# Side-chain swaps in an antibody Fv against an archaeal YhbY family RNA-binding protein

The target was a YhbY family RNA-binding protein from Archaea: MPKKPAPAPLSHHQLEPALRIGKAGITEETIKKLTHILKKNKTVKVKFLASAIQDNKKQLAEQLADSTNTKIVHRVGFVVVLARKS

The starting antibody Fv, with each chain numbered sequentially: VH: EVQLQQSGADLVKPGASVKLSCTASGFIKRIFNMHWVKQRPEQGLEWIGRIDPTDLETKYDPKFQGKATITTDTSSNTAYLQLSSLTSEDTAVYYCASTLNEYLFRMDYWGQGTSVTVSS VL: DIQMTQSPASLSASVGETVTITCRASGNIQIFLAWYQQKQGKSPQLLVYSAYRLADGVPSRFSGSGSGTQYSLKINSLQPEDFGSYYCQHDFGEPLTFGGGTKLEIK

Computed backbone of the complex, before any changes:
Amino acid sequence: MPKKPAPAPLSHHQLEPALRIGKAGITEETIKKLTHILKKNKTVKVKFLASAIQDNKKQLAEQLADSTNTKIVHRVGFVVVLARKS
Amino acid sequence: EVQLQQSGADLVKPGASVKLSCTASGFIKRIFNMHWVKQRPEQGLEWIGRIDPTDLETKYDPKFQGKATITTDTSSNTAYLQLSSLTSEDTAVYYCASTLNEYLFRMDYWGQGTSVTVSS
Amino acid sequence: DIQMTQSPASLSASVGETVTITCRASGNIQIFLAWYQQKQGKSPQLLVYSAYRLADGVPSRFSGSGSGTQYSLKINSLQPEDFGSYYCQHDFGEPLTFGGGTKLEIK
Repeated sequence: MPKKPAPAPLSHHQLEPALRIGKAGITEETIKKLTHILKKNKTVKVKFLASAIQDNKKQLAEQLADSTNTKIVHRVGFVVVLARKS
Repeated sequence: EVQLQQSGADLVKPGASVKLSCTASGFIKRIFNMHWVKQRPEQGLEWIGRIDPTDLETKYDPKFQGKATITTDTSSNTAYLQLSSLTSEDTAVYYCASTLNEYLFRMDYWGQGTSVTVSS
Repeated sequence: DIQMTQSPASLSASVGETVTITCRASGNIQIFLAWYQQKQGKSPQLLVYSAYRLADGVPSRFSGSGSGTQYSLKINSLQPEDFGSYYCQHDFGEPLTFGGGTKLEIK
């Protein structure tokens, strides 16, 4: 009988996004929430919903990083992971 | 620090063409977009267009289609603005400005401006 | 294409006062907004980017706010060096467009 593994800490690619960006796009509230999360966490996972996407995923990701003084450490599909600069 | 050096002032006649230059220098890793901006006397700023020196793609405000041609010489970090069929409405200061991010378009650095005067 | 409406077109104020300049975009620009300062006889300079972020060397008496279609630049405790023209610009997509400008003059 296989043993159940102990629960492992989730990695950033396994976690639910801390923030989802929808139809309104990037807002002041978005930046406030991300800034608050980044005080407590080195990284934050953000997902753009389809309603937020035009032909500009890379532009939106760069705006989030620029607005929060962070770097992009992972970008796949509609998901961006931002990390504090040291 | 990036510096944008523009060519000197021009006095030109109606119907002629002029070609302005903007050369980037200083401590630069990469320039992604070079923009041109028009400012007529006592008036605001108008975006003319930009060129991306990495793939030579250009974009223009529709108001400047057929008036302006933006080119680049990537070996010398120089962008050019050519204005054709000059009229008194083309009398202005022309600025170049650059962005340092591939996907963002705010203008981080500005040249000193080049005055073009079209005598009527 | 997104158009920017900036107000006021001109503004007189005294040193020490607080002023606010506003810009409205014709469509959602998602905080893709920059403010430029142009002093008399000089080139424009980046003042604020991403609606809220101060460019390097810009004093903290400047602040940006807003989201969506409505944005503001606030200047607290005006100093003599703050007089000049101010322009907003969206950088959400092309064509890039500027607001009409605000000339800030000493009273």

All structures and effects reported here are predictions from a structural model, plausible but untested by experiment.

## Trial 1

The swap light Phe32Tyr was predicted to impair binding severely. In CDR-L1, Phe32 had rested against target Gln59, Leu60 and Gln63, whereas the tyrosine variant could not be placed reliably. The site may lack room or a polar partner for the added hydroxyl. The starting design remained the incumbent.

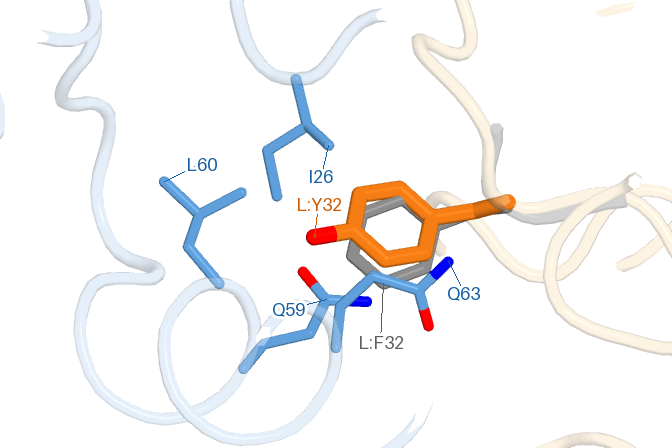
Light Phe32Tyr laid onto the earlier design's pose, with the old side chain gray, the new one orange, and target Ile26, Gln59, Leu60 and Gln63 blue. Here and below, any dashes link polar atoms that lie close in one sampled model; the text goes by what most predictions agree on, which may be fewer bonds.

## Trial 2

With heavy Tyr103Glu in CDR-H3, predicted affinity was far lower. The ring had lain across target Lys58, Gln59 and Glu62, and no dependable complex emerged without it. Glutamate might have paired with Lys58, but it probably sacrificed a broad packing surface and brought negative charge near Glu62.

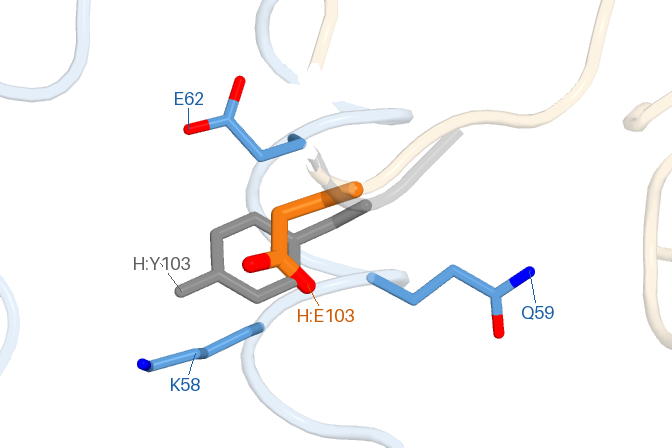
Heavy Tyr103Glu with target Lys58, Gln59 and Glu62.

## Trial 3

Light Ser50Asn and light Tyr52Leu, both in CDR-L2, together outperformed the incumbent in silico. Ser50 had hydrogen-bonded to target Gln63 and Asp66 and touched target Ser67. Asn50 instead packed against Gln63 and bonded to Asp66 and Ser67. Leu52 kept the tyrosine's contact with target Glu28 and also reached target Ile31, a natural partner for an aliphatic side chain.

Nearby, new hydrogen bonds involving backbone atoms linked light Arg53 to target Ser67, and light Gly66 and Ser67 to target Glu28. The loop and adjacent framework may have seated more closely, though neither swap could take sole credit. The pair was carried forward as the new incumbent.

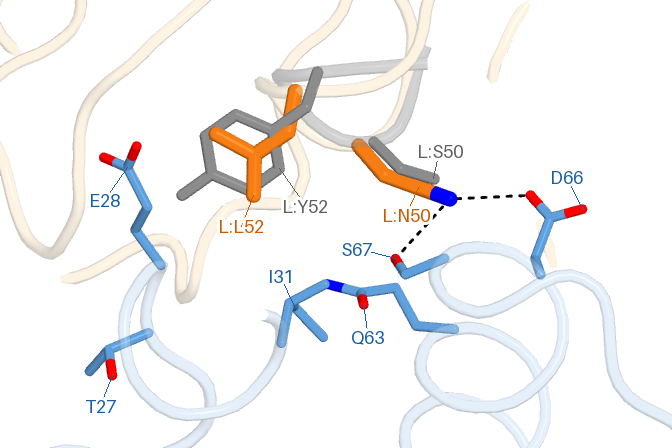
Light Ser50Asn and Tyr52Leu with target Thr27, Glu28, Ile31, Gln63, Asp66 and Ser67.

## Trial 4

Combining light Gln30His with the framework swap light Tyr49Asn lowered predicted affinity sharply. Gln30 had packed along target Gly25 and Ile26, hydrogen-bonding to the Ile26 backbone and, through its own backbone, to target Gln63. Histidine only grazed these residues, and Asn49 scarcely reached target Asp66, where the tyrosine had rested. Light Arg53 shifted from target Ser67 to Asp66 and Asn69, apparently without making up for the losses. The incumbent stood.

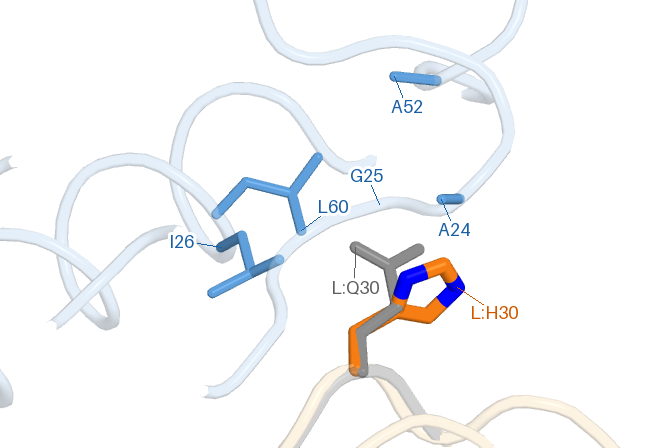
Light Gln30His with target Ala24, Gly25, Ile26, Ala52 and Leu60.

## Trial 5

A variant carrying heavy Leu104Tyr and light Arg53His underperformed by a wide margin in silico. Leu104 had nestled among Glu62, Gln63 and Asp66 on a target helix, while Arg53 had touched target Ser67 and bonded to its backbone. The variant's position was too uncertain to interpret. Tyrosine may have been too bulky, histidine too short, or both.

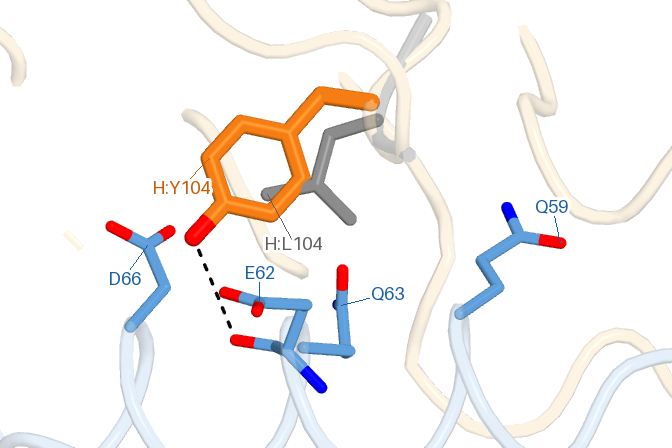
Heavy Leu104Tyr with target Gln59, Glu62, Gln63 and Asp66.

## Trial 6

Light Asn50Leu together with light Phe92Thr, in CDR-L3, was predicted to impair binding greatly. No trustworthy arrangement was found. Leucine could not supply the asparagine's hydrogen bonds to target Asp66 and Ser67. Phe92 had bonded to target Gln59 through its backbone, which a branched threonine might have repositioned. The two effects could not be separated.

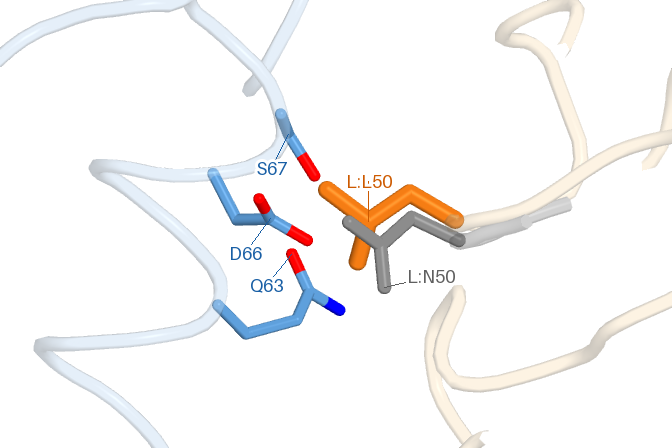
Light Asn50Leu laid onto the earlier design's pose, with target Gln63, Asp66 and Ser67.

## Trial 7

Predicted affinity fell steeply with heavy Tyr103Asp and light Ile31Val. The tyrosine had covered target Lys58 and Glu62, and the isoleucine had bridged target Ile26, Thr27, Ile31 and Gln63. The model found no convincing fit for the variant. An acid at heavy 103 echoed trial 2 and might have sufficed to explain the result, leaving the cost of the shorter valine unknown.

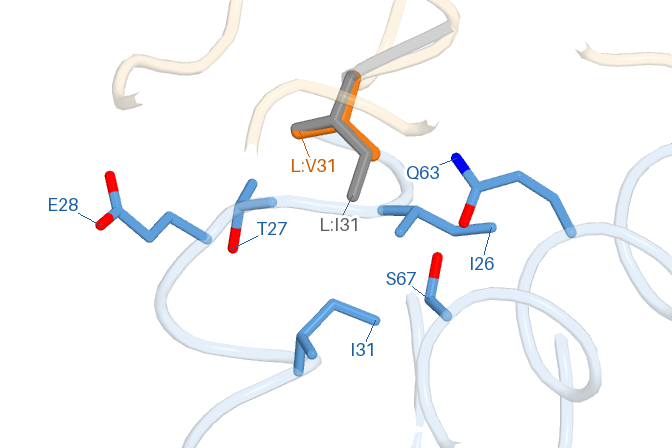
Light Ile31Val laid onto the earlier design's pose, with target Ile26, Thr27, Glu28, Ile31, Gln63 and Ser67.

## Trial 8

Heavy Arg106Tyr, in CDR-H3, was predicted to improve binding. A salt bridge to target Asp66 gave way to a hydrogen bond with the same residue. Heavy Asn101 gained packing against target Glu62, and light Asn50 traded its bond to target Ser67 for one to Gln63, while light Tyr49 lost contact with Asp66.

Salt bridges can yield little once the cost of removing water from both charges is paid. A neutral, less flexible tyrosine may have satisfied Asp66 more cheaply. This variant became the incumbent.

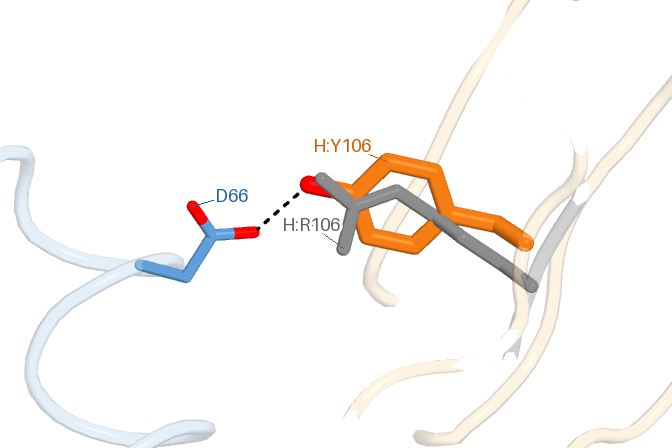
Heavy Arg106Tyr with target Asp66.

## Trial 9

The pairing of heavy Asn101Gly and light Ile31Tyr fell far short of the incumbent in silico. It gave no credible binding geometry. Glycine removed the side chain that had packed against and bonded to target Glu62, and may have loosened CDR-H3. Tyrosine may have overfilled the space among target Ile26, Thr27, Ile31 and Gln63. Either could have been responsible.

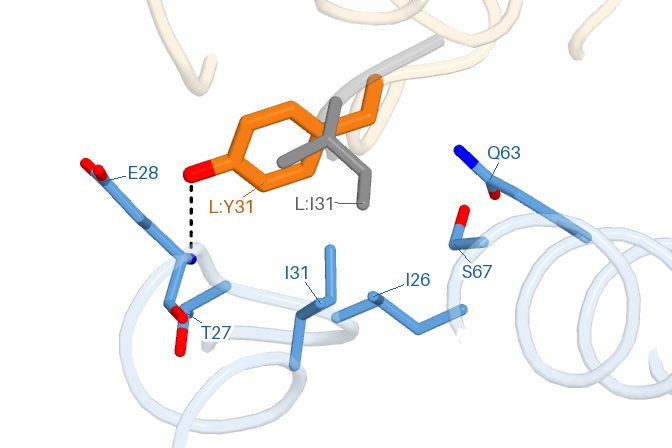
Light Ile31Tyr with target Ile26, Thr27, Glu28, Ile31, Gln63 and Ser67.

## Trial 10

The reversion light Asn50Ser gave lower predicted affinity. Serine still hydrogen-bonded to target Gln63 and Asp66 but did not pack against Gln63. The variant also gained a bond from the light Ile31 backbone to Gln63 and contact between light Tyr49 and Asp66, yet these did not compensate. Asparagine was retained, and its advantage probably lay in filling space while also bonding.

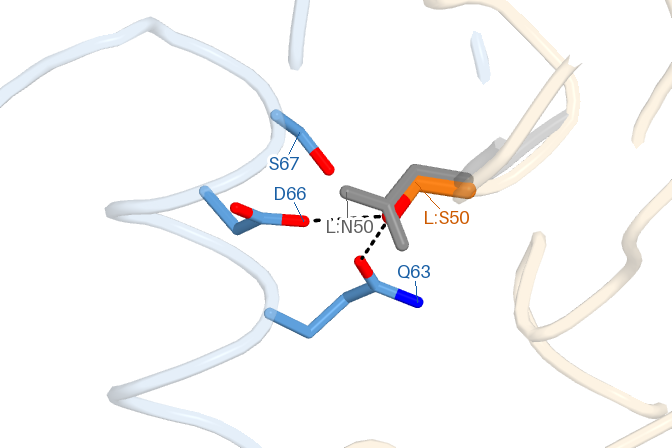
Light Asn50Ser with target Gln63, Asp66 and Ser67.

## Trial 11

Heavy Tyr103Arg with light Phe92Tyr was predicted to impair binding substantially. Arginine preserved the packing against target Lys58, Gln59 and Glu62 and added a backbone bond to Gln59, but it placed a positive charge beside Lys58. Tyr92 lost the phenylalanine's backbone bond to Gln59 and only brushed that residue and target Gln54. Repulsion and the missing bond were both plausible causes.

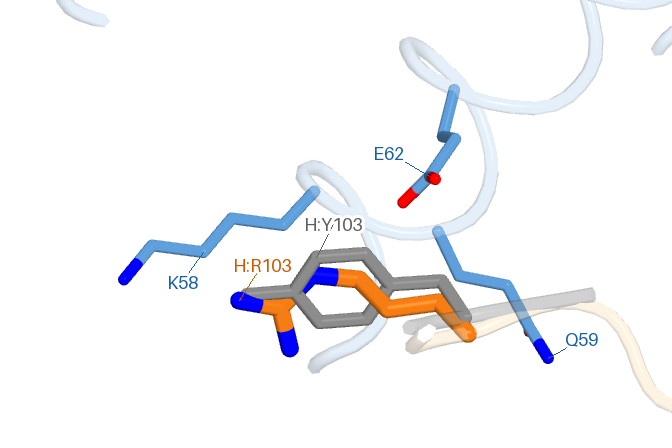
Heavy Tyr103Arg with target Lys58, Gln59 and Glu62.

## Trial 12

When heavy Tyr103Arg was combined with light Asn50Ser, predicted affinity was much lower. Arginine again sat close to target Lys58, serine bonded to target Gln63 but not Asp66, and heavy Asn101 lost its packing against target Glu62. Because the serine alone had cost less in trial 10, the arginine probably added harm. Flanked by Lys58 and Glu62, heavy 103 seemed to suit neither charge.

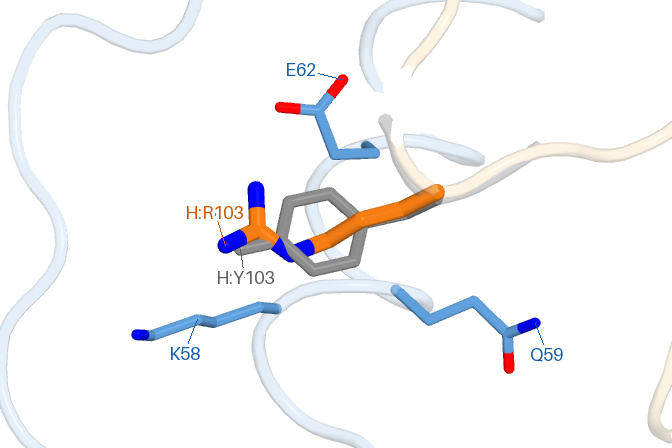
Heavy Tyr103Arg with target Lys58, Gln59 and Glu62.

## Trial 13

Light Ile31Leu underperformed the incumbent in silico. Leucine kept the contacts with target Ile26, Thr27 and Ile31 but touched Glu28 instead of Gln63. The light Gln30 backbone gained a bond to Gln63, while light Asn50 lost its own and heavy Asn101 no longer packed against target Glu62. Since the two side chains are isomers, the difference probably came from where they branch.

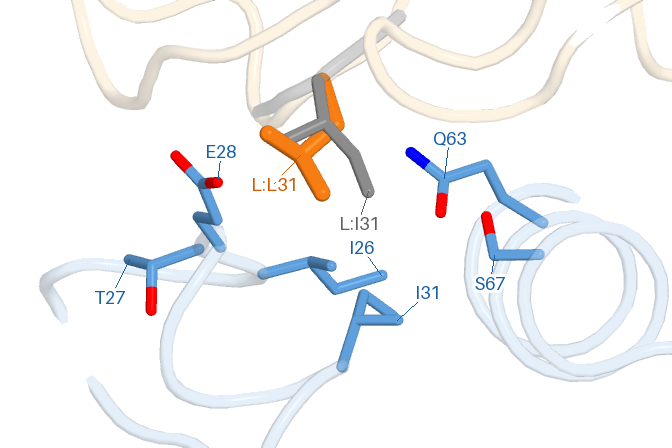
Light Ile31Leu with target Ile26, Thr27, Glu28, Ile31, Gln63 and Ser67.

## Trial 14

On its own, light Phe92Tyr was predicted to impair binding markedly. The backbone bond to target Gln59 again disappeared, leaving only glancing contact with target Gln54, Asn56 and Gln59, and heavy Asn101 lost its packing against target Glu62. Accommodating the hydroxyl may have displaced CDR-L3. This swap could by itself have accounted for the result of trial 11.

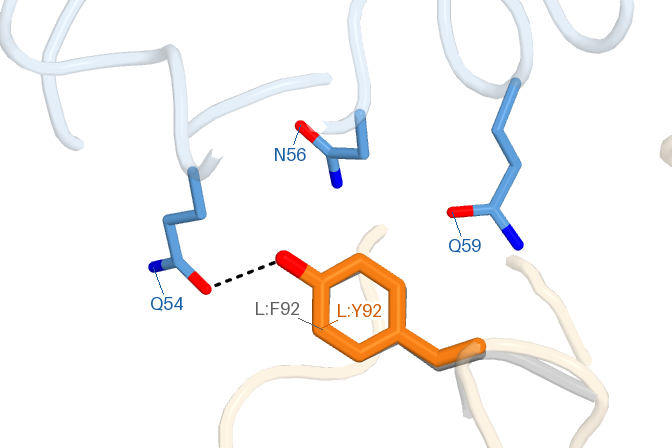
Light Phe92Tyr with target Gln54, Asn56 and Gln59.

## Trial 15

Heavy Tyr106Asp and light Asp91Asn together left predicted affinity far below the incumbent's. The variant had no well-defined position on the target. Aspartate replaced a hydrogen-bond donor to target Asp66 with a like charge, making repulsion a reasonable suspect. Asp91 had made only marginal contact with target Gln59, although a role in shaping CDR-L3 could not be excluded.

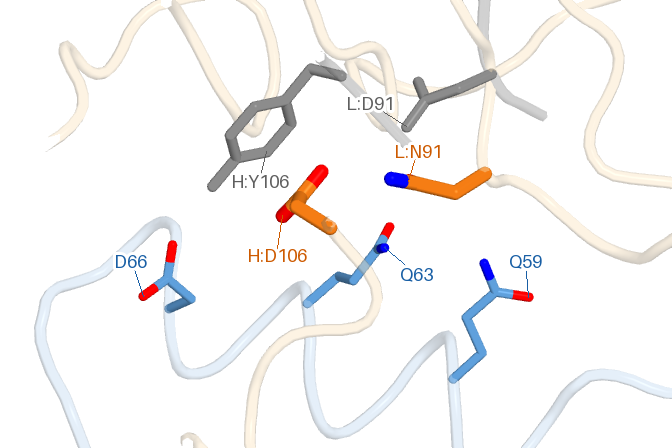
Light Asp91Asn and heavy Tyr106Asp with target Gln59, Gln63 and Asp66.

## Trial 16

The swaps light Asn28Trp and light Asn50His were together predicted to impair binding profoundly. Asn28, in CDR-L1, had bonded to the backbone of target Ala24, and Asn50 to target Gln63 and Asp66. No reliable complex was obtained. The larger rings may have been unable to reproduce the geometry of the small amides, but their separate effects were unresolved.

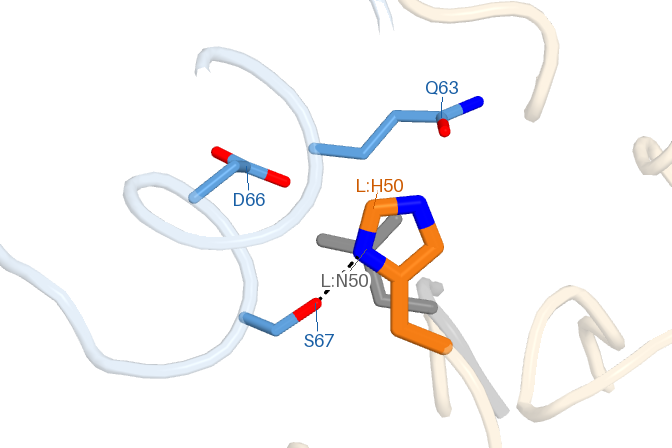
Light Asn50His with target Gln63, Asp66 and Ser67.

## Trial 17

Light Phe32Met left predicted affinity essentially unchanged. Methionine packed against target Gln59 and Gln63 but not Leu60. The light Asp91 backbone gained a bond to Gln59, while light Gln30 lost packing against target Ile26 and light Asn50 lost its bond to Gln63. Taken with trial 1, this suggested that the site accepted a nonpolar side chain with or without a ring. The incumbent kept its phenylalanine.

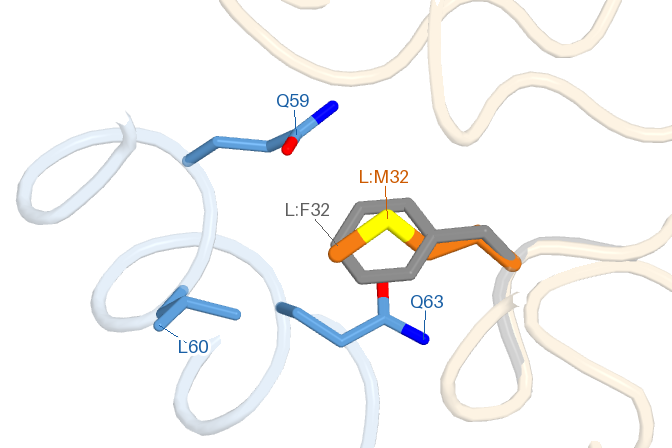
Light Phe32Met with target Gln59, Leu60 and Gln63.

## The final design and the target's preferences

The best design was the incumbent from trial 8, carrying heavy Arg106Tyr, light Ser50Asn and light Tyr52Leu. Its interface was modelled with confidence, and its predicted affinity was far higher than that of the starting design.

Its sequences were: VH: EVQLQQSGADLVKPGASVKLSCTASGFIKRIFNMHWVKQRPEQGLEWIGRIDPTDLETKYDPKFQGKATITTDTSSNTAYLQLSSLTSEDTAVYYCASTLNEYLFYMDYWGQGTSVTVSS VL: DIQMTQSPASLSASVGETVTITCRASGNIQIFLAWYQQKQGKSPQLLVYNALRLADGVPSRFSGSGSGTQYSLKINSLQPEDFGSYYCQHDFGEPLTFGGGTKLEIK

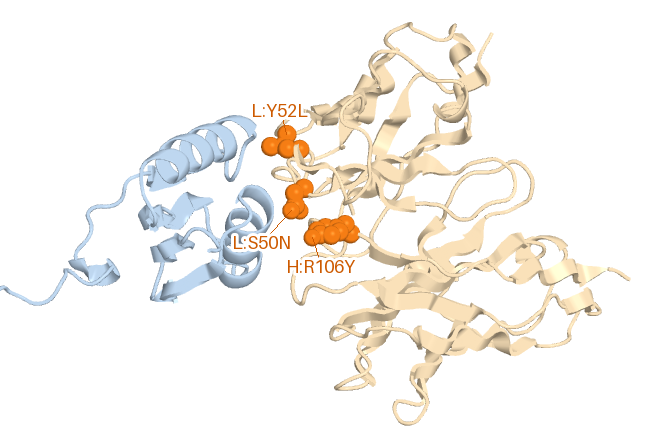
The whole final complex, with the target pale blue, the binder pale orange and the side chains that differ from the start as orange spheres.

Along the target helix from Lys58 to Ser67, the predictions favored neutral side chains that packed closely or donated hydrogen bonds. These were tyrosine at heavy 103 over Lys58 and Glu62, tyrosine at heavy 106 facing Asp66, and asparagine at light 50 between Gln63 and Asp66. Near Gln59, they favored phenylalanine or methionine at light 32 and phenylalanine at light 92.

Around target Ile26 to Ile31, the favored design had isoleucine at light 31 and leucine at light 52, the latter tested only with a partner swap. Heavy Asn101 and Leu104 and light Asn28, Gln30 and Arg53 also carried the interface, though none was varied alone.

The predictions argued against either charge at heavy 103, an added hydroxyl at light 32 or 92, a reshaped side chain at light 31, serine at light 50 and, less certainly, an acid facing target Asp66.